Side-chain replacements in a nanobody designed against a DUF1330 protein

The target was a DUF1330 domain-containing protein from Spongiibacteraceae, possibly a single domain of the full protein.

Target sequence: MKHYIFAKLNFTEFDWIKSYQENVPDIIEQAGGKILARTHKTEVSEGSCDQPHVILLVEFPSKKSADDFYTSEEYRPYLEARLAGSVSEIHSFAGEDSVGTSS

The starting binder was a nanobody (VHH): QVQLQESGGGLVQPGGSLRLSCAASGSTIRGAVVGWYRQAPGKQREPVAISLEDDFPVYAEPVKGRFTISRDNAQNKVYLQMNSLKPEDTAVYYCWLELSSSDDESWGQGTQVTVSS

Here is the predicted structure of the unmutated complex.
Amino acid sequence: MKHYIFAKLNFTEFDWIKSYQENVPDIIEQAGGKILARTHKTEVSEGSCDQPHVILLVEFPSKKSADDFYTSEEYRPYLEARLAGSVSEIHSFAGEDSVGTSS
Amino acid sequence: QVQLQESGGGLVQPGGSLRLSCAASGSTIRGAVVGWYRQAPGKQREPVAISLEDDFPVYAEPVKGRFTISRDNAQNKVYLQMNSLKPEDTAVYYCWLELSSSDDESWGQGTQVTVSS
């Protein structure tokens, strides 16, 4: 079952971002992931929440492949830089409709 | 190899405005990440604003809504418009640039901004 990572990224340091943007897409691809969205051009359609600096949506062929990416040694220095240099909200979920209305 | 020179600093009253300018020489700023850091006395240098691309500014939370970064690739310049200045904005402001993925970064000499009643 396909697995998705949705992230709202807010940068607090700047010096790590260029290296991250240039290298992490290849690491995602090596794990079988695909970047479906990576954009700073977002809108708040409803609510009073803050706009994130970047919204990211990544698709993986499985939860295992997403977990393998996240815990990989290749990603680790980039993960550490992102954790130190941003405040982010990250959600992951299976590609399913688990909230049905049928009784 | 890239040299950065800031200008536009000075003394200003609270609520005032200043416009910082950074002239780059030795290489084009096109395709570079450019920005501004600041350092107050006795504090660590902190990020203020960067331009990741021509139309992608990112701001530190304390300056959001008050400061605007812009760049002019043709003139090889970066600007920081600072409005609604507060005493806590008092610092030396440094222009910063990073070329390519090789972590090749450059810093200016700094320009003093003092916000005082």

The site on the target comprised helical residues I17, K18, S19, Q21 and E22, strand residues F11, H53 and V54, and loop residues T12, E13, F14, D15, H40 and K41. Numbering ran sequentially along each chain, without an antibody scheme. All structures and changes in binding were computed from modelled interfaces, and none was measured. The starting nanobody, which could not be placed reliably on the target, served as the initial running best.

Introduced into the binder's CDR2, V to Y at position 58 gave a predicted affinity that was compromised. Neither the small branched side chain nor the large aromatic one yielded a dependable complex, so contacts could not explain the loss.

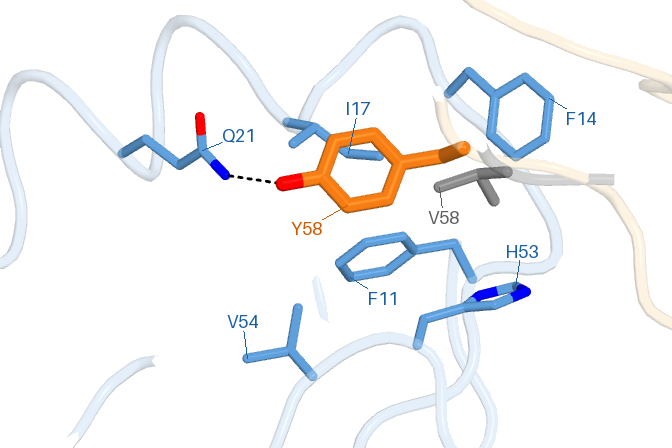
V to Y at position 58 near target F11, F14 and H53, with the old side chain gray, the new one orange and target residues blue. In every panel, a dashed line is a polar contact in that particular model; only those that persist from model to model count as bonds in the text.

Combining D to E at position 54 and F to G at position 56 in CDR2 with E to I at position 98 in CDR3 was predicted to render the binder less potent. Glycine removed an aromatic ring, but with the binding geometry still unsettled, the cause remained unknown.

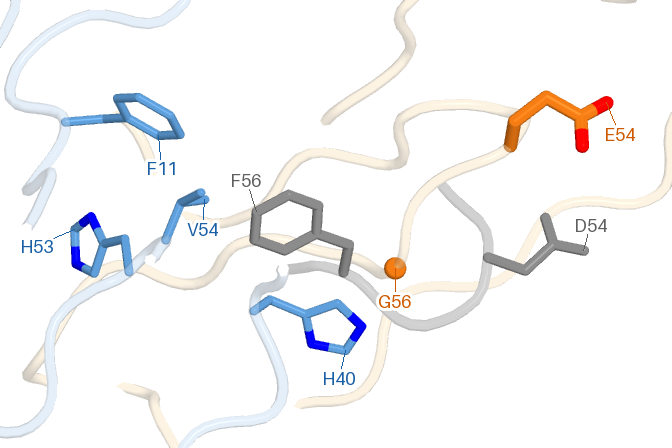
F to G at position 56 and D to E at position 54, with target F11, H40, H53 and V54.

Relative to the running best, a design with I to L at position 50, F to M at position 56, L to Y at position 99 and D to E at position 103 was expected to bind worse. These CDR2 and CDR3 replacements again left no trustworthy interface to interpret, and the starting sequence was kept.

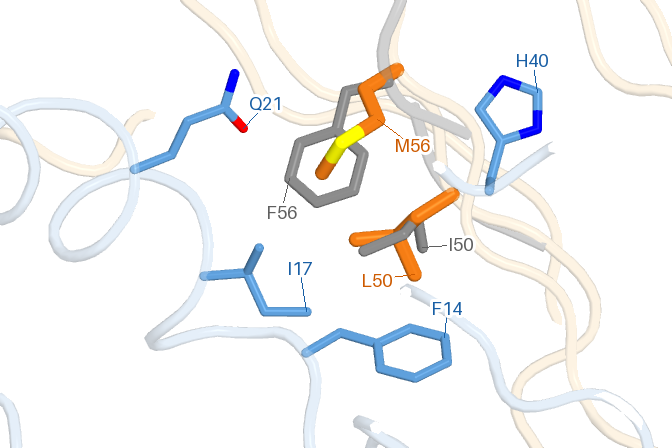
F to M at position 56 and I to L at position 50, the old binder laid onto the new pose, with target F14, I17, Q21 and H40.

Introduced into CDR3, E to I at position 105 improved the predicted affinity. A well-defined complex now emerged, with the isoleucine grazing target D15. So light a contact suggested that the benefit lay mainly in removing a negative charge near that aspartate. This design became the running best.

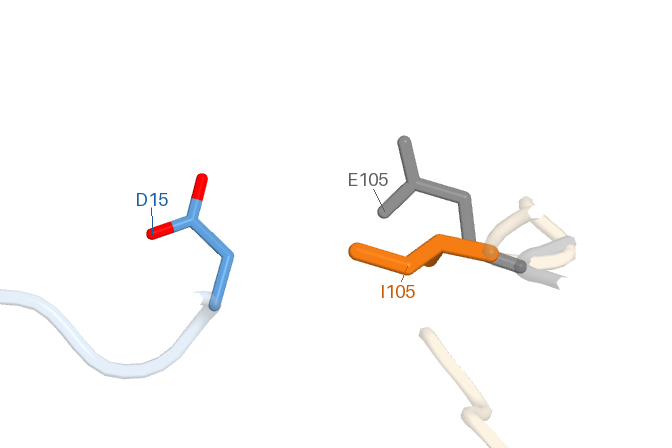
E to I at position 105, with target D15.

Pairing F to N at position 56 with S to L at position 101 made the binder far less potent in the model. Binder F56 had rested against target H40, H53 and V54, while binder S101 had lain against target S19 and hydrogen-bonded to E22. Asparagine offered little nonpolar surface and leucine had no hydroxyl, so either could have cost the design its defined orientation.

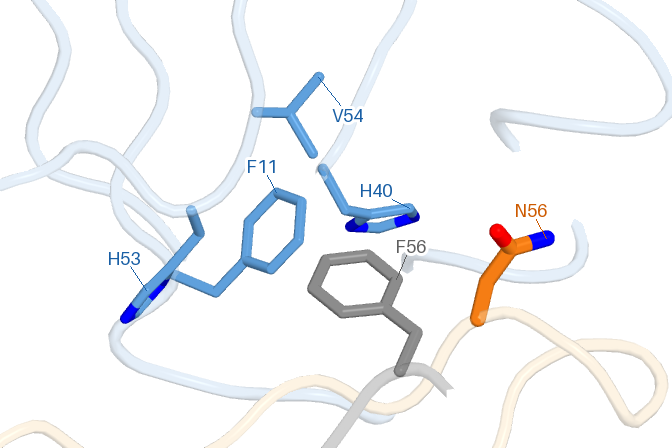
F to N at position 56, with target F11, H40, H53 and V54.

A design with L to R at position 52, F to L at position 56 and S to R at position 101 was predicted to bind far worse than the running best. It too lacked a reliable placement. In CDR2, binder L52 had nestled against target F11 and I17, a nonpolar setting probably ill suited to arginine, although the ring at 56 and the hydroxyl at 101 were lost as well.

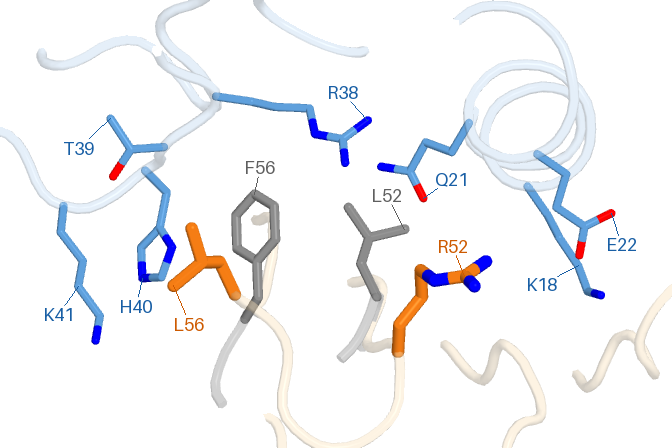
F to L at position 56 and L to R at position 52, with target K18, Q21, E22, H40 and K41.

Introduced together into CDR2, V to I at position 58 and Y to V at position 59 left the predicted affinity roughly conserved. Isoleucine covered target F11, F14 and H53 just as valine had. Binder Y59 had only brushed target F14 and H53, and its replacement still brushed H53, suggesting that this ring contributed little. A new salt bridge from binder E53 to target K18 brought no net gain, and the running best stood.

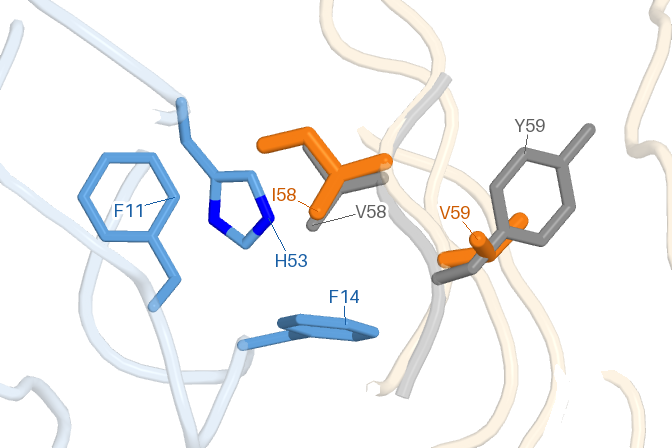
V to I at position 58 and Y to V at position 59, with target F11, F14 and H53.

Combining E to R at position 53, V to A at position 58, S to G at position 100 and S to D at position 101 was expected to render the binder far less potent. No dependable complex remained. Binder E53 and S100 had been marginal contacts, but alanine shrank the side chain covering target F11, F14 and H53, and aspartate put a negative charge where serine had bonded to target E22. Both were plausible causes, though neither was isolated.

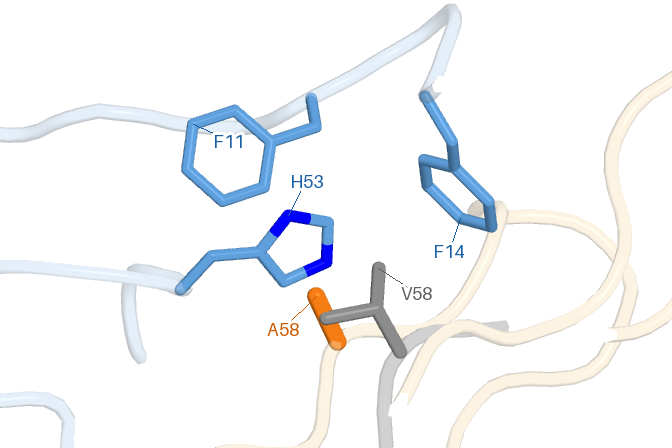
V to A at position 58, with target F11, F14 and H53.

Relative to the running best, P to L at position 57, V to I at position 58 and E to I at position 98 together gave better predicted binding. Binder residue 57 made no lasting contact in either form, and I58 kept the same aromatic partners. Binder I98 lay against target K18 as glutamate had, perhaps suiting the hydrocarbon stem of the lysine. That lysine also gained a backbone hydrogen bond from binder S102 and a salt bridge from binder D103. The credit could not be divided, and all three replacements were carried forward.

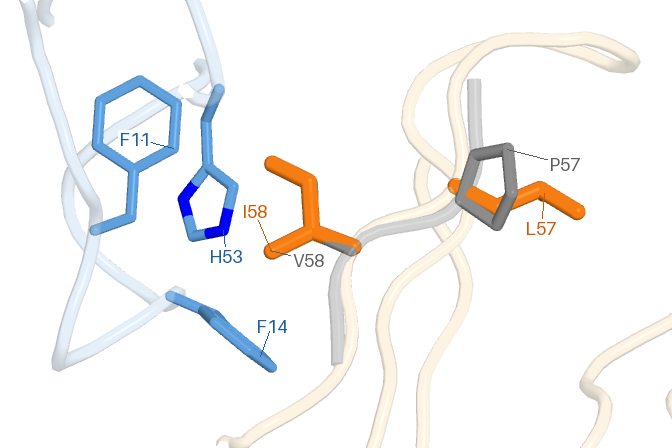
V to I at position 58 and P to L at position 57, with target F11, F14 and H53.

Introduced into CDR2, I to Y at position 50 and F to L at position 56 gave a predicted affinity that was severely compromised. Tyrosine kept the contact with target F14 and reached I17, but binder L52 lost I17, as if displaced. Leucine at 56 held target H40 but not V54, and the salt bridge between binder D55 and target K41 disappeared.

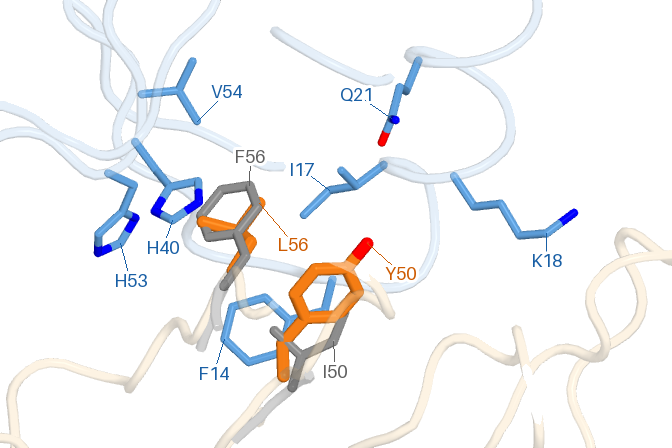
F to L at position 56 and I to Y at position 50, with target F14, I17, H40 and V54.

In CDR3, I to K at position 98, S to R at position 101 and I to P at position 105 were predicted to make the binder far less potent. The new lysine hydrogen-bonded to the backbone of target D15 instead of resting on K18, proline lost the light touch on D15, and residue 101 stayed out of steady contact. Binder S102 and D103 both lost their bonds to target K18, possibly because the added positive charges disfavored that lysine.

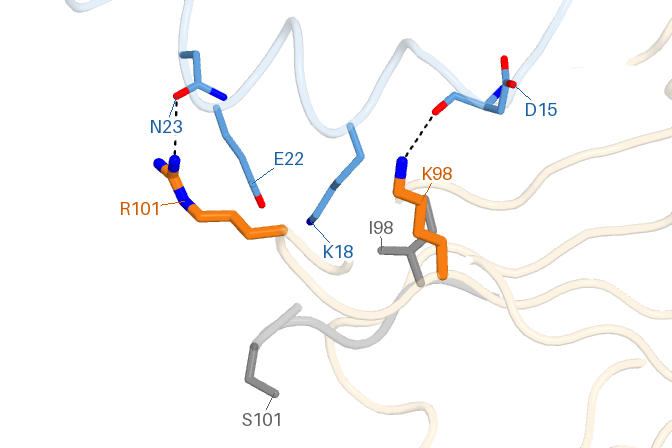
I to K at position 98 and S to R at position 101, with target D15, K18 and E22.

A design with I to L at position 50, Y to D at position 59, D to Y at position 103 and I to F at position 105 bound far worse than the running best, according to the model. Leucine retained target F14, while aspartate lost the faint contacts of binder Y59. Binder Y103 lay against target S19 and hydrogen-bonded to it, and binder F105 pressed on target D15. These gains apparently failed to offset the loss of the salt bridge and backbone bond to target K18, and of the bond from binder framework residue Y37 to the backbone of target F14.

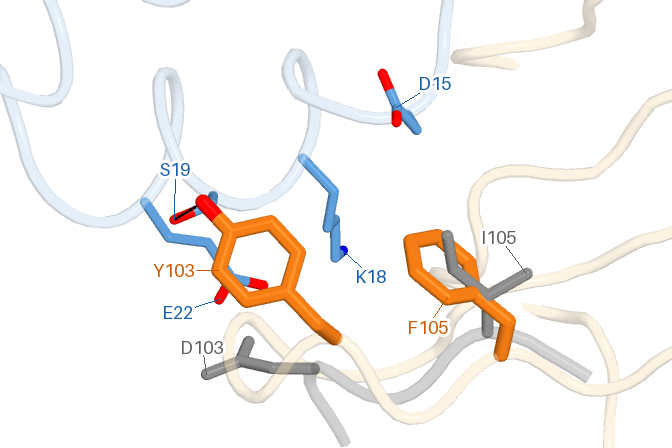
D to Y at position 103 and I to F at position 105, with target D15, K18, S19 and E22.

Introduced together, F to Y at position 56 and S to A at position 100 improved the predicted affinity. Tyrosine preserved the ring's contacts with target H40 and V54, and added both packing and a hydrogen bond with Q21. Alanine merely skimmed target K18, as serine had. The new hydroxyl was therefore the likelier, though unproven, source of the gain. Both replacements entered the running best.

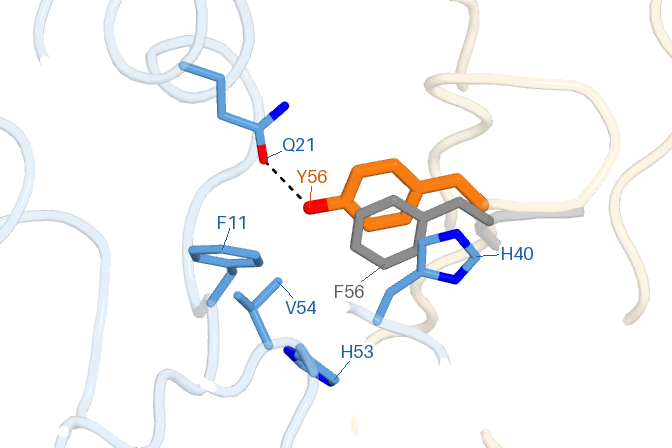
F to Y at position 56, with target Q21, H40 and V54.

S to K at position 101 was expected to leave the binder about equally potent. Serine no longer made a steady contact in the running best, and lysine only grazed target K18. The position appeared tolerant at this stage, and the replacement was not retained.

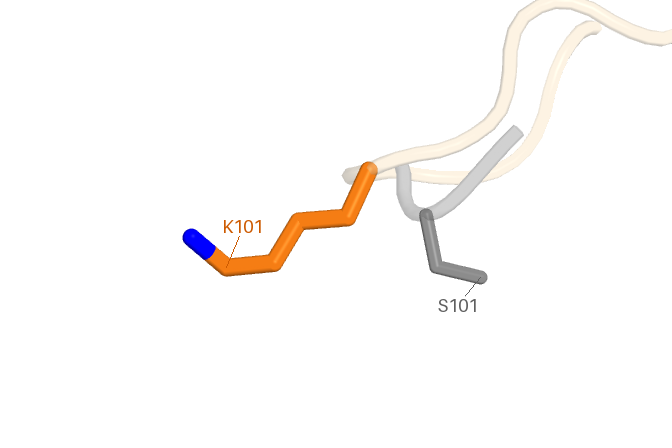
S to K at position 101, with no target residue close enough to be drawn.

Relative to the running best, Y to L at position 56 was predicted to bind far worse. Leucine kept target H40 but lost V54 and all contact with Q21. New packing of binder Y37 against target F14 and a backbone bond from binder D55 to target H40 did not compensate. This lone replacement isolated the value of the tyrosine, whose ring and hydroxyl seemed to span a surface that leucine could not.

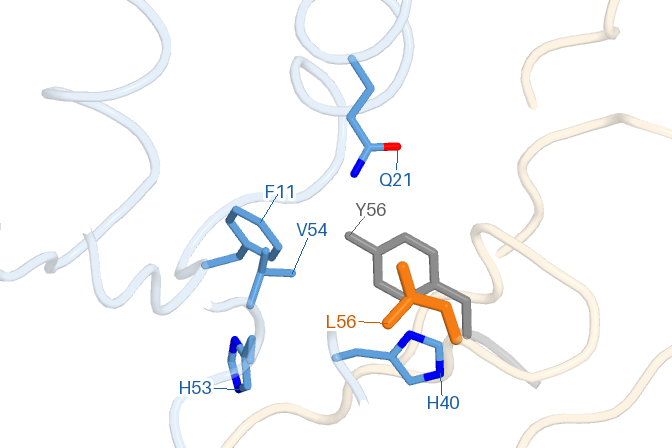
Y to L at position 56, with target Q21, H40 and V54.

Introduced into CDR2, L to Q at position 52 and Y to P at position 56 sharply compromised the computed affinity. The binder could no longer be placed with confidence. Glutamine made the partner of target I17 polar, while proline removed the side chain linking target Q21, H40 and V54 and may also have strained the loop.

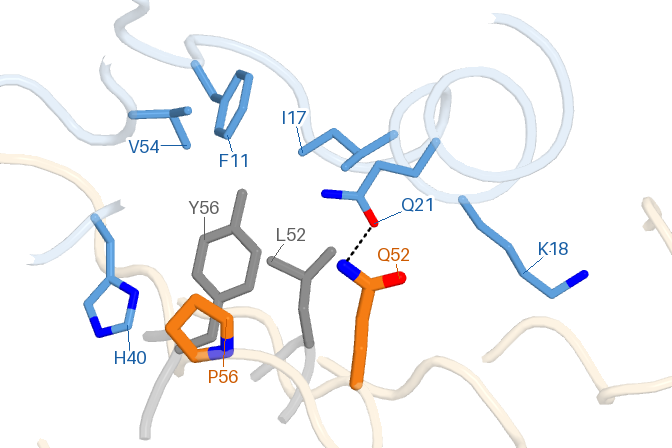
Y to P at position 56 and L to Q at position 52, with target I17, Q21, H40 and V54.

Combining I to V at position 29, L to E at position 99, S to K at position 101 and S to G at position 102 was predicted to render the binder more potent. Binder residues 29, in CDR1, and 101 had no steady target contact before or after. Where leucine had only skimmed target K18, binder E99 made a backbone hydrogen bond to it. Binder G102 preserved the backbone bond of serine, and binder A100 gained one. Flexible glycine and acidic glutamate may have helped CDR3 close around the lysine, but their effects were not separated. All four replacements were kept.

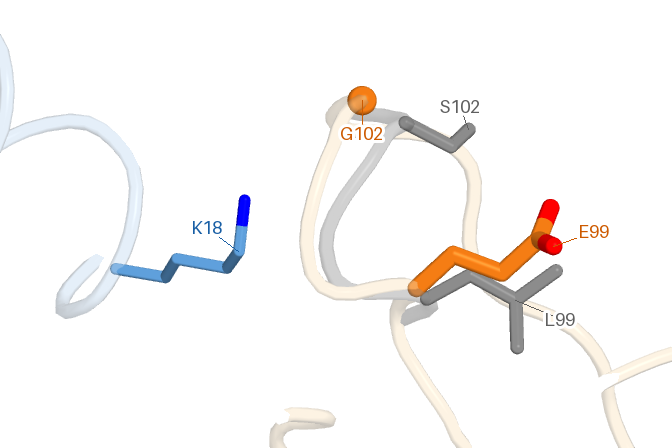
S to G at position 102 and L to E at position 99, with target K18.

This design was the best overall, with a confidently modelled interface and far better predicted binding than the starting nanobody.

Final sequence: QVQLQESGGGLVQPGGSLRLSCAASGSTVRGAVVGWYRQAPGKQREPVAISLEDDYLIYAEPVKGRFTISRDNAQNKVYLQMNSLKPEDTAVYYCWLIEAKGDDISWGQGTQVTVSS

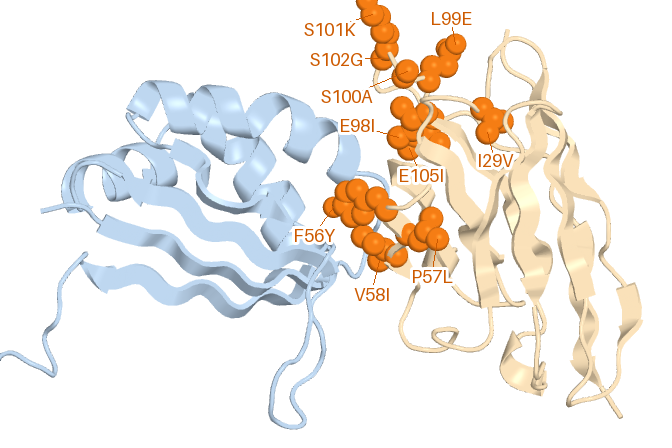
The whole final complex, with the target pale blue, the binder pale orange and side chains that differ from the start as orange spheres.

For this target, the predictions favored tyrosine at binder position 56, lying against target H40 and V54 and bonding to Q21, with binder D55 pairing with target K41. They favored aliphatic side chains nearby: binder I50 on target F14, L52 on I17, and valine or isoleucine at 58 on F11, F14 and H53. Binder Y37, P47 and W96 completed the enclosure of target F14. Target K18 was best met by nonpolar binder V33 and I98 and by the backbone of binder residues 99, 100 and 102, and target D15 by isoleucine rather than glutamate at 105.

The predictions most clearly disfavored leucine at binder position 56, and every design lacking an aromatic ring there fared worse. Polar residues at 52, tyrosine or alanine at 58, and replacements that broke the hold of CDR3 on target K18 also looked best avoided, although most were tested only in combination.